# Designing a nanobody against Clostridium tetani endoribonuclease YbeY

Target sequence: MIYIDNRQNKIKAQEDLDKLINEIIDYALKKEEVDIGYEISVIYVDNEIIKEINNDTRGINKETDVLSFPMLEYPKGRVFSESYREYSFGVEYLNEGNLVLGDIVLSLEKALEQSKEYNHSFLREVCYLVVHSVLHLLGYDHIDEEEKVIMRKKEEEILESFNISRG

Starting nanobody, numbered sequentially along the chain like the target: QVQLVESGGGLVQPGGSLRLSCAASRSLGRNYRMGWYRQAPGKERESVASHILYLPERYADSVKGRFTISRDNAKNTVYLQMNSLKPEDTAVYYCTTQKYGYGTTSWGQGTQVTVSS

This is the structural model for those sequences.
Amino acid sequence: MIYIDNRQNKIKAQEDLDKLINEIIDYALKKEEVDIGYEISVIYVDNEIIKEINNDTRGINKETDVLSFPMLEYPKGRVFSESYREYSFGVEYLNEGNLVLGDIVLSLEKALEQSKEYNHSFLREVCYLVVHSVLHLLGYDHIDEEEKVIMRKKEEEILESFNISRG
Amino acid sequence: QVQLVESGGGLVQPGGSLRLSCAASRSLGRNYRMGWYRQAPGKERESVASHILYLPERYADSVKGRFTISRDNAKNTVYLQMNSLKPEDTAVYYCTTQKYGYGTTSWGQGTQVTVSS
């Protein structure tokens, strides 16, 4: 189950944006071996709202493009498929029978700015940021160089499967 | 461990209003999801409303437009404002909290809401 909540009015979202985000999240989770019913929330904000959230949650009073809030704990260097595949979750992990994986806060305003800066479509930028965030919810990180390479490879595999050009 | 205490339940006529409160035993800060669930007699427990961080995230379709979740961080309290109450809103209402990175939920003991003539 993917919940999308629009909390901004600066960017008029294209008709199929929510549908595309639903499809790419579901694809990424299946590829990462999430075989249980799940819950993810995606909140669309602007630069002002995401700056406030970034300050409140990380102590950083700056805009950013996306924030990811994993619900599950991951052992250092491990991801969902290594830690939780076929794991038996008790009811305390579930919301109406669905595993709560976490929450994504996405600035559509920043995504539009970055799409122009990188010379590719708005939809491509949003899809990239969503995939990036989903991998964070599953325990991927990019602290060191080896992690960056692994995560980047996964992002590109997912985006290519959706025929999203690198621009 | 966070302890949660609900209050504000009671008997109310159809069309009436109630405000539920949920006091946390300690500061919840920015790293908590908060929510309200309810369980009617003979039914499974269902989600009513939730916060992501400090932003309202979701309402059940059956309460959309009638219920409002809010949060007072200074008081470590979450509220559920219930307007235009209907007999089908009769249930025990539970407050929940879930800390990011822990994966587990804490529950209050519940407060009864009865909507009857």

All structures and binding outcomes described here were predicted by computation, and none was measured.

## 1. R30Y and Y54R

Both of these binder residues began against a target helix. R30 in CDR1 lay on D56 and T57 and hydrogen-bonded to the D56 backbone, while Y54 in CDR2 touched and hydrogen-bonded to D56. Predicted binding improved, and the candidate became the incumbent.

Y30 still rested on target D56, and R54 formed a salt bridge with it. Binder L55 also gained hydrophobic contact with target I43 and I53, although a few neighboring interactions were lost. The new charge pair may have helped, but neither mutation was tested alone.

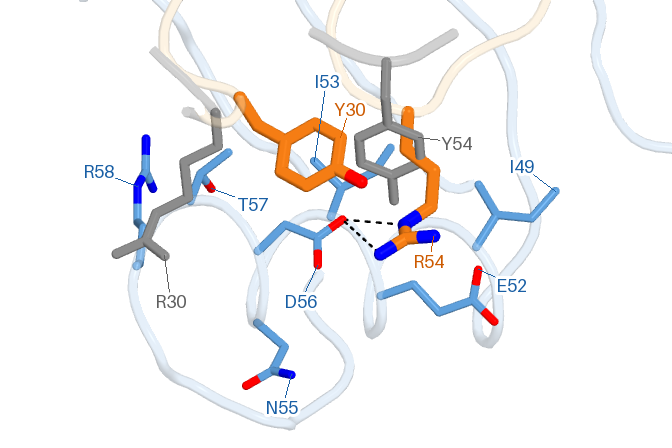
R30Y and Y54R near target D56 and T57, with old side chains in gray, new ones in orange and target residues in blue. Only one of the repeated predictions is pictured each time, with dashes for its possible hydrogen bonds; the text goes by what most predictions agree on, which may be fewer bonds.

## 2. R33Y

Binder R33 in CDR1 formed salt bridges with E39 and D103, both on target strands, and leaned against target M71. With tyrosine here, predicted binding was greatly reduced, and the candidate was dropped.

The complex could not be modelled reliably. Arginine's positive charge and long, flexible reach probably suited this acidic patch in a way that a neutral ring could not.

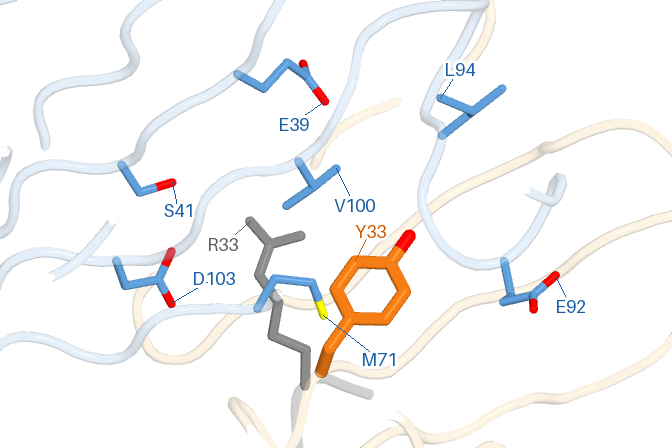
R33Y with target E39, M71 and D103.

## 3. Q98Y and Y100T

In the binder's CDR3, Q98 touched target M71, while Y100 lay against target F69, M71 and D103 and hydrogen-bonded to D103. Predicted affinity was far lower for the double mutant, so the incumbent stayed.

No dependable binding geometry emerged. Threonine would struggle to replace both the surface and the reach of tyrosine, though the added bulk at binder position 98 may also have been responsible.

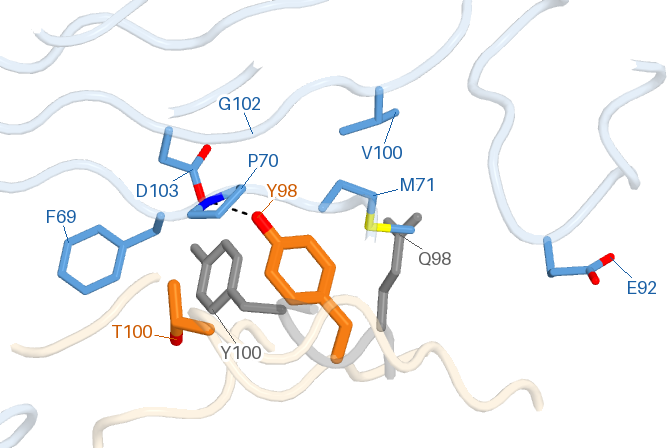
Q98Y and Y100T among target F69, P70, M71 and D103.

## 4. R33G and G101N

This candidate removed the binder arginine that paired with target E39 and D103. It also added a side chain at CDR3 G101, whose backbone hydrogen-bonded to that of target P70 and M71. The pair was predicted to weaken binding severely and was discarded.

Again the nanobody's placement was uncertain. Losing R33 could account for this, given the tyrosine result, so little could be concluded about N101.

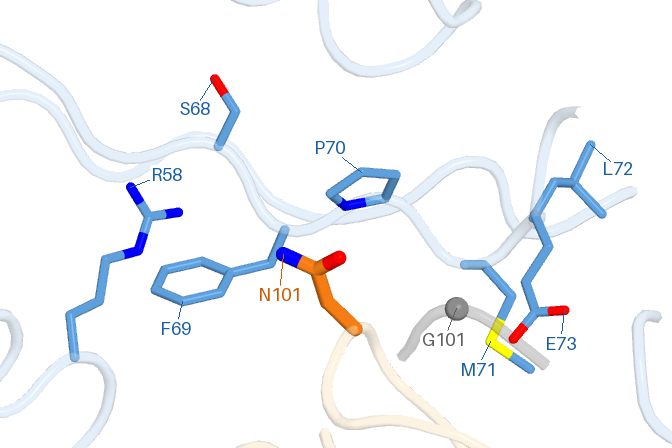
G101N beside target P70, M71 and L72.

## 5. N31Y and Q98M

Binder N31 in CDR1 only grazed target T57, and Q98 in CDR3 rested on target M71. Predicted binding was reduced, and neither mutation was kept.

Y31 settled against target T57 and hydrogen-bonded to its backbone, while M98 touched target M71 and V100. These contacts do not explain the loss: a fuller-looking interface was not a more favorable one.

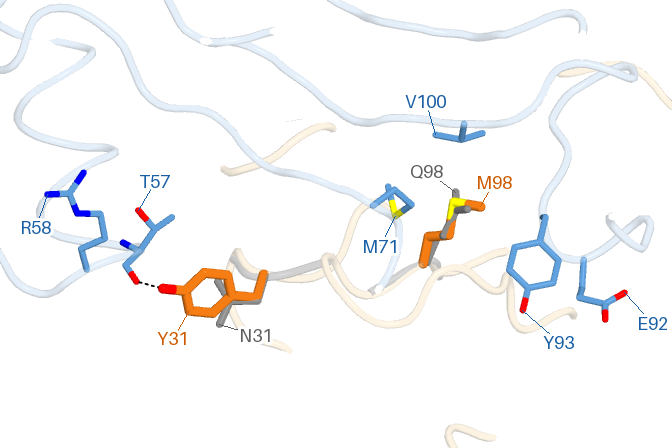
N31Y and Q98M with target T57, M71 and V100.

## 6. R33T

Here a short, neutral threonine replaced the binder arginine that spanned target E39 and D103 and touched M71. Predicted affinity was much lower, leaving the incumbent in place.

As with tyrosine and glycine, there was no trustworthy model of the complex. Since a large ring and a small polar group had each fared badly as single mutations, the position seemed to depend on something particular to arginine, plausibly its combination of charge and length.

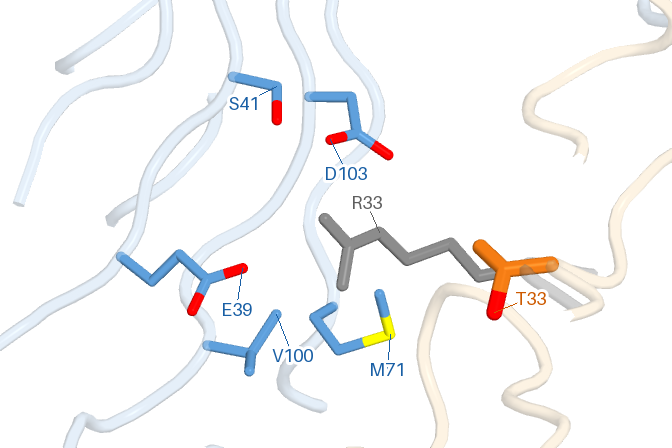
R33T with target E39, S41, M71 and D103.

## 7. G101N and G103F

These two binder glycines held CDR3 to the target through backbone hydrogen bonds, G101 with P70 and M71, and G103 with M71. Replacing both was predicted to weaken binding, and the candidate was set aside.

N101 preserved its backbone bonds, whereas F103 exchanged its bond for contact with target Y93. Binder R58 regained a salt bridge to target E39, but framework residues Y37 and S47 lost hydrogen bonds to target N95 and E96. The nanobody may have shifted to accommodate the new side chains, though neither could be singled out.

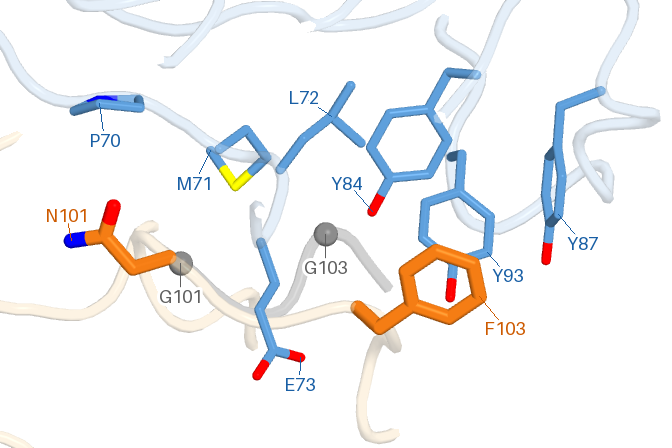
G101N and G103F near target P70, M71 and Y93.

## 8. Y30N and K99Y

Binder Y30 sat on target D56, and K99 in CDR3 made only glancing contact with target M71. This candidate had lower predicted affinity than the incumbent and was not retained.

N30 still touched target D56, and Y99 was as peripheral as the lysine had been. Some contacts appeared nearby, while binder R58 lost a hydrogen bond to target S41. The smaller side chain at position 30 may have covered the helix less well, but the contacts offered no clear cause.

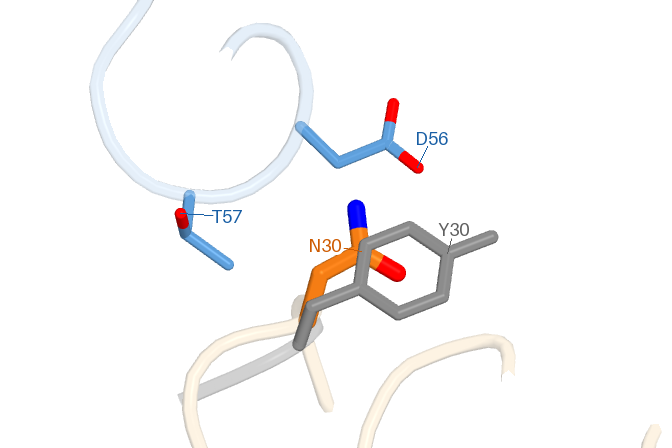
Y30N beside target D56 and T57.

## 9. R54E and P56V

In the binder's CDR2, R54 carried the salt bridge to target D56, and P56 touched R7 in a target loop. Together the mutations were predicted to strengthen binding, and both passed into the new incumbent.

E54 had no persistent contact with the target, but V56 lay against target strand residues D5 and I43. Binder Y30 extended onto target I53 and T57, and R33 gained a hydrogen bond to target S41. Valine's fit against I43, or the freedom gained by removing proline, may have let the loops settle better. Whichever mutation mattered, the R54 salt bridge was dispensable in this combination.

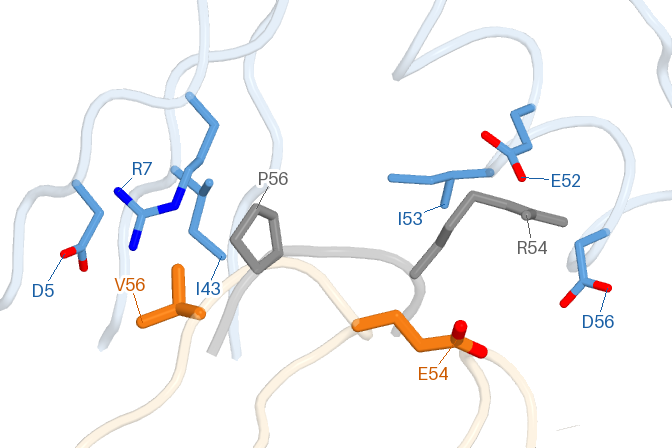
R54E and P56V with target D5, R7, I43 and D56.

## 10. Q98H

Binder Q98, near the base of CDR3, had rested against target M71. Histidine improved predicted binding, and this candidate took over as the incumbent.

H98 kept that contact, added a hydrogen bond to the M71 backbone and reached target Y93. Binder Y30 also gained contact and a hydrogen bond with target E52, while R33 gave up its bond to target S41. A compact ring that can both pack and hydrogen-bond probably suited this spot. Methionine lacks that polar group and tyrosine is bulkier, although both had been tried only alongside other mutations.

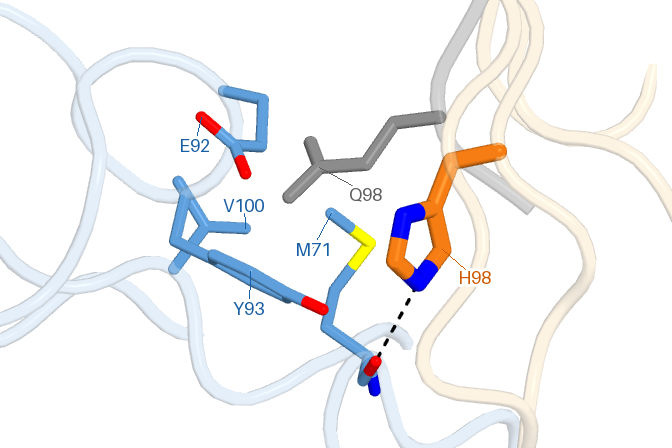
Q98H with target M71, E92 and Y93.

## 11. Y102L and G103S

Binder Y102 merely brushed target M71, E73 and Y93, and in this incumbent the backbone of G103 hydrogen-bonded to target E73. Predicted binding was essentially unchanged, so the mutations were not adopted.

L102 remained marginal. S103 kept the backbone bond and added a side-chain hydrogen bond to target E73. Such a bond may gain little if it only replaces interactions with water.

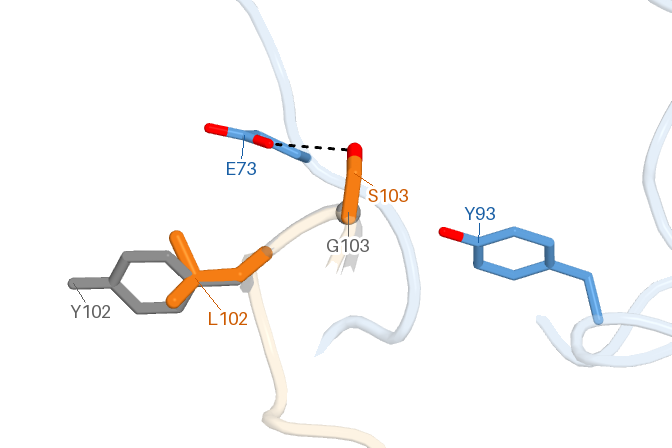
Y102L and G103S near target E73 and Y93.

## 12. Y100R

Binder Y100 covered target F69, M71 and D103, with a hydrogen bond to the aspartate. Arginine was predicted to weaken binding, and tyrosine stayed.

R100 formed a salt bridge with target D103 and still touched F69, but no longer packed against M71 or D103. Binder Y30 also lost its hydrogen bond to target E52. The charge pair apparently could not make up for the ring's fit on this partly hydrophobic surface.

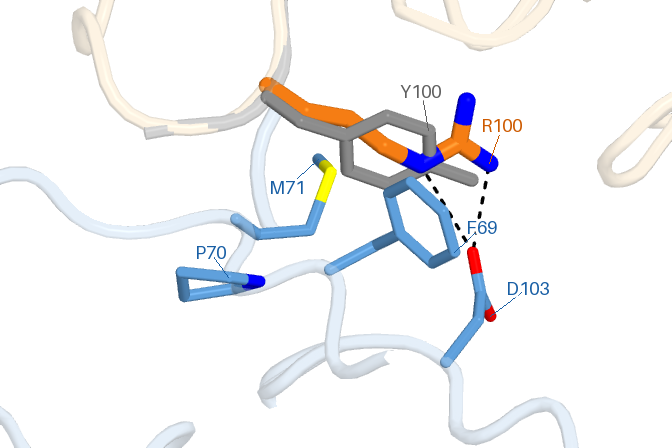
Y100R with target F69, M71 and D103.

## 13. G103L

Binder G103 contributed just a backbone hydrogen bond to target E73. With leucine there, predicted affinity stayed about level, and the incumbent was retained.

L103 preserved the bond and added contacts with target L72, E73 and Y93. Together with the serine result, this suggested a position with room for a modest side chain but little to gain from one.

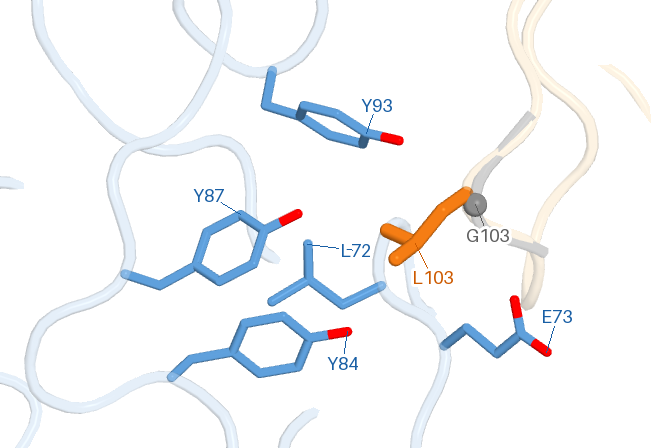
G103L near target L72, E73 and Y93.

## 14. L53I and Y100W

Binder L53 in CDR2 and Y100 in CDR3 both touched target F69, with Y100 also engaging M71 and D103. Predicted binding was sharply reduced, and the candidate was rejected.

I53 contacted target I43 and V105 instead of F69. W100 kept only F69 and made no hydrogen bond to D103. Binder R33 and L55 also came away from target M71 and I43, respectively. Though chemically conservative, the two changes in shape probably disrupted a closely fitted core.

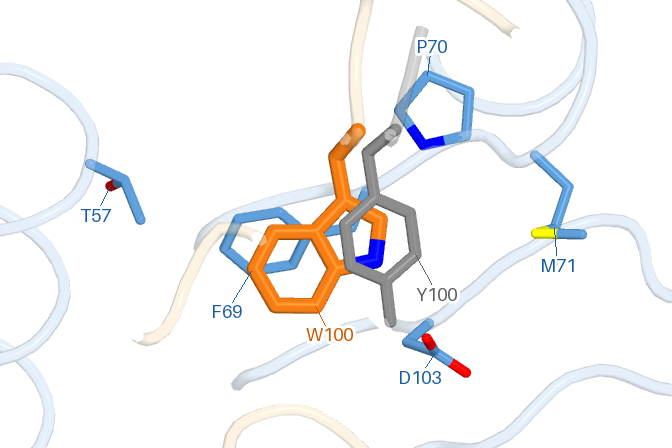
Y100W with target F69, P70, M71 and D103.

## 15. Y100N and Y102N

This candidate replaced two binder tyrosines: Y100, seated on target F69, M71 and D103, and the lightly engaged Y102. Predicted affinity was lower, and the incumbent stood.

N100 touched only target F69, and N102 just skimmed E73. Position 100 was the likelier cause, since asparagine is probably too short to span the same surface and position 102 had already tolerated leucine.

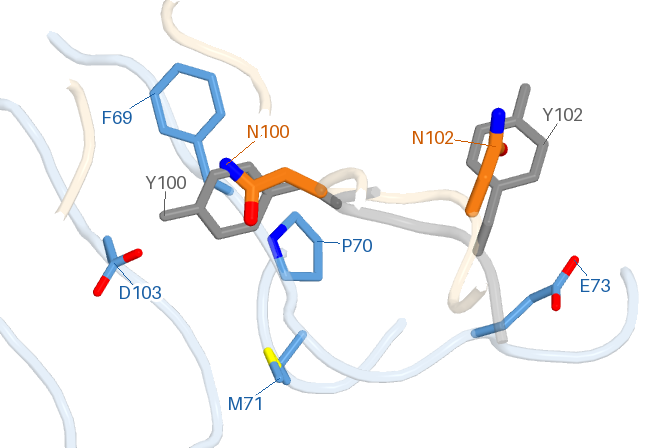
Y100N and Y102N with target F69, M71, E73 and D103.

## 16. Y30V and R33H

Binder Y30 by now lay across target E52, I53 and D56, hydrogen-bonding to E52 and, through its backbone, to D56. R33 still paired with target E39 and D103. Mutating both reduced predicted binding, and neither change was carried forward.

V30 touched target D56 and T57 without those hydrogen bonds. H33 kept contact with target M71 but formed neither salt bridge. Unlike the earlier R33 variants, this one gave an interpretable complex, in which either set of losses could have contributed.

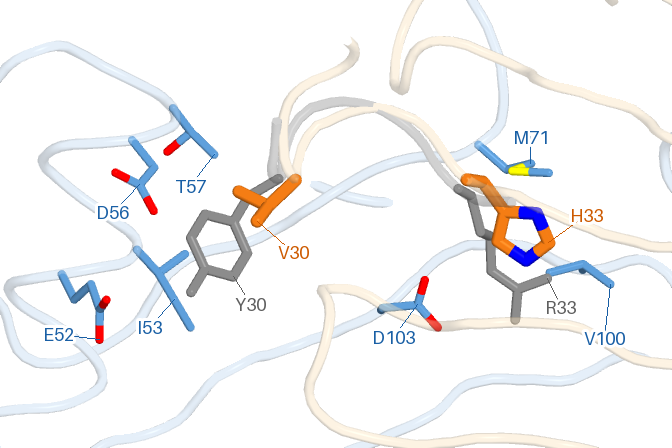
Y30V and R33H with target E52, I53, D56, M71 and D103.

## 17. I52N

Binder I52 in CDR2 rested against target D103. Asparagine left predicted binding roughly unchanged and was not taken up.

N52 kept the contact and added a hydrogen bond to D103. Binder L53 and Y100 picked up contacts with target D103 and P70, respectively, but R33 lost both salt bridges. The gains and losses may have cancelled. This also suggested that the salt bridges were not the whole reason arginine was favored at position 33.

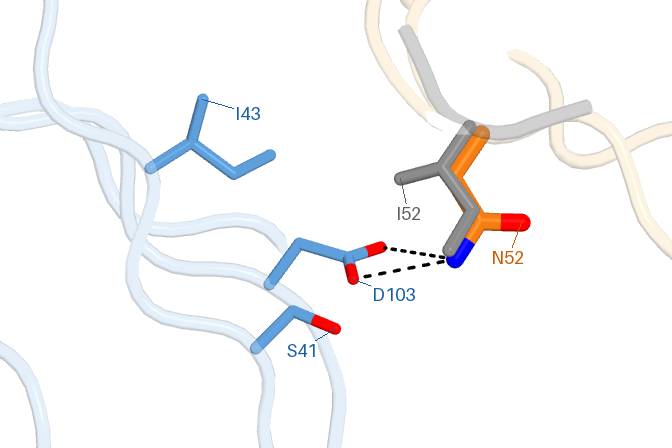
I52N near target S41, I43 and D103.

## 18. I52T and L53Y

These adjacent binder residues faced the target's strands, I52 against D103 and L53 against F69. Predicted affinity was far lower for the pair, and the incumbent held.

T52 scarcely reached target D103, and Y53 found no stable contact. Binder L55 lost target I43, and Y30 lost its hydrogen bond to target E52. As with L53I, the contact between position 53 and F69 disappeared, hinting that leucine's shape mattered, although neither replacement was tested alone.

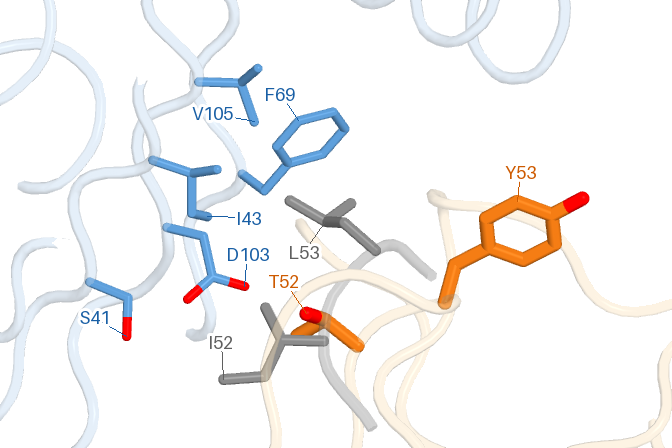
I52T and L53Y with target I43, F69, D103 and V105.

## The best design and what the target wants

Candidate 10 was the best overall, with a confidently modelled interface and much higher predicted affinity than the starting nanobody. It carried R30Y, Y54E (by way of arginine), P56V and Q98H.

Its sequence: QVQLVESGGGLVQPGGSLRLSCAASRSLGYNYRMGWYRQAPGKERESVASHILELVERYADSVKGRFTISRDNAKNTVYLQMNSLKPEDTAVYYCTTHKYGYGTTSWGQGTQVTVSS

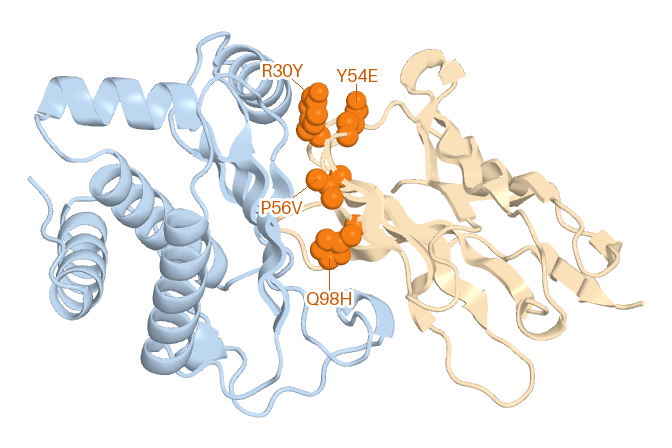
The final complex, with the target in pale blue, the binder in pale orange and side chains that differ from the start as orange spheres.

The predictions favor a binder that fits closely around target F69, M71 and D103. The firmest preferences are for arginine at binder position 33, facing target E39 and D103, and tyrosine at 100, providing both a ring and a hydrogen bond. Histidine at 98 adds packing and a bond to the target M71 backbone, and was the only single mutation to improve predicted binding.

Evidence from paired mutations also favors tyrosine at binder position 30 along the target's E52–D56 helix, leucine at 53 against target F69, and valine at 56 beside L55 on target I43. Binder position 54 needs no steady contact, while 52, 102 and 103 tolerate some changes without predicted benefit.

The predictions argue against replacing binder R33 or Y100, reshaping L53, or enlarging both CDR3 glycines at 101 and 103 together. They also caution against trading a well-fitted side chain for a salt bridge simply because the target surface is acidic.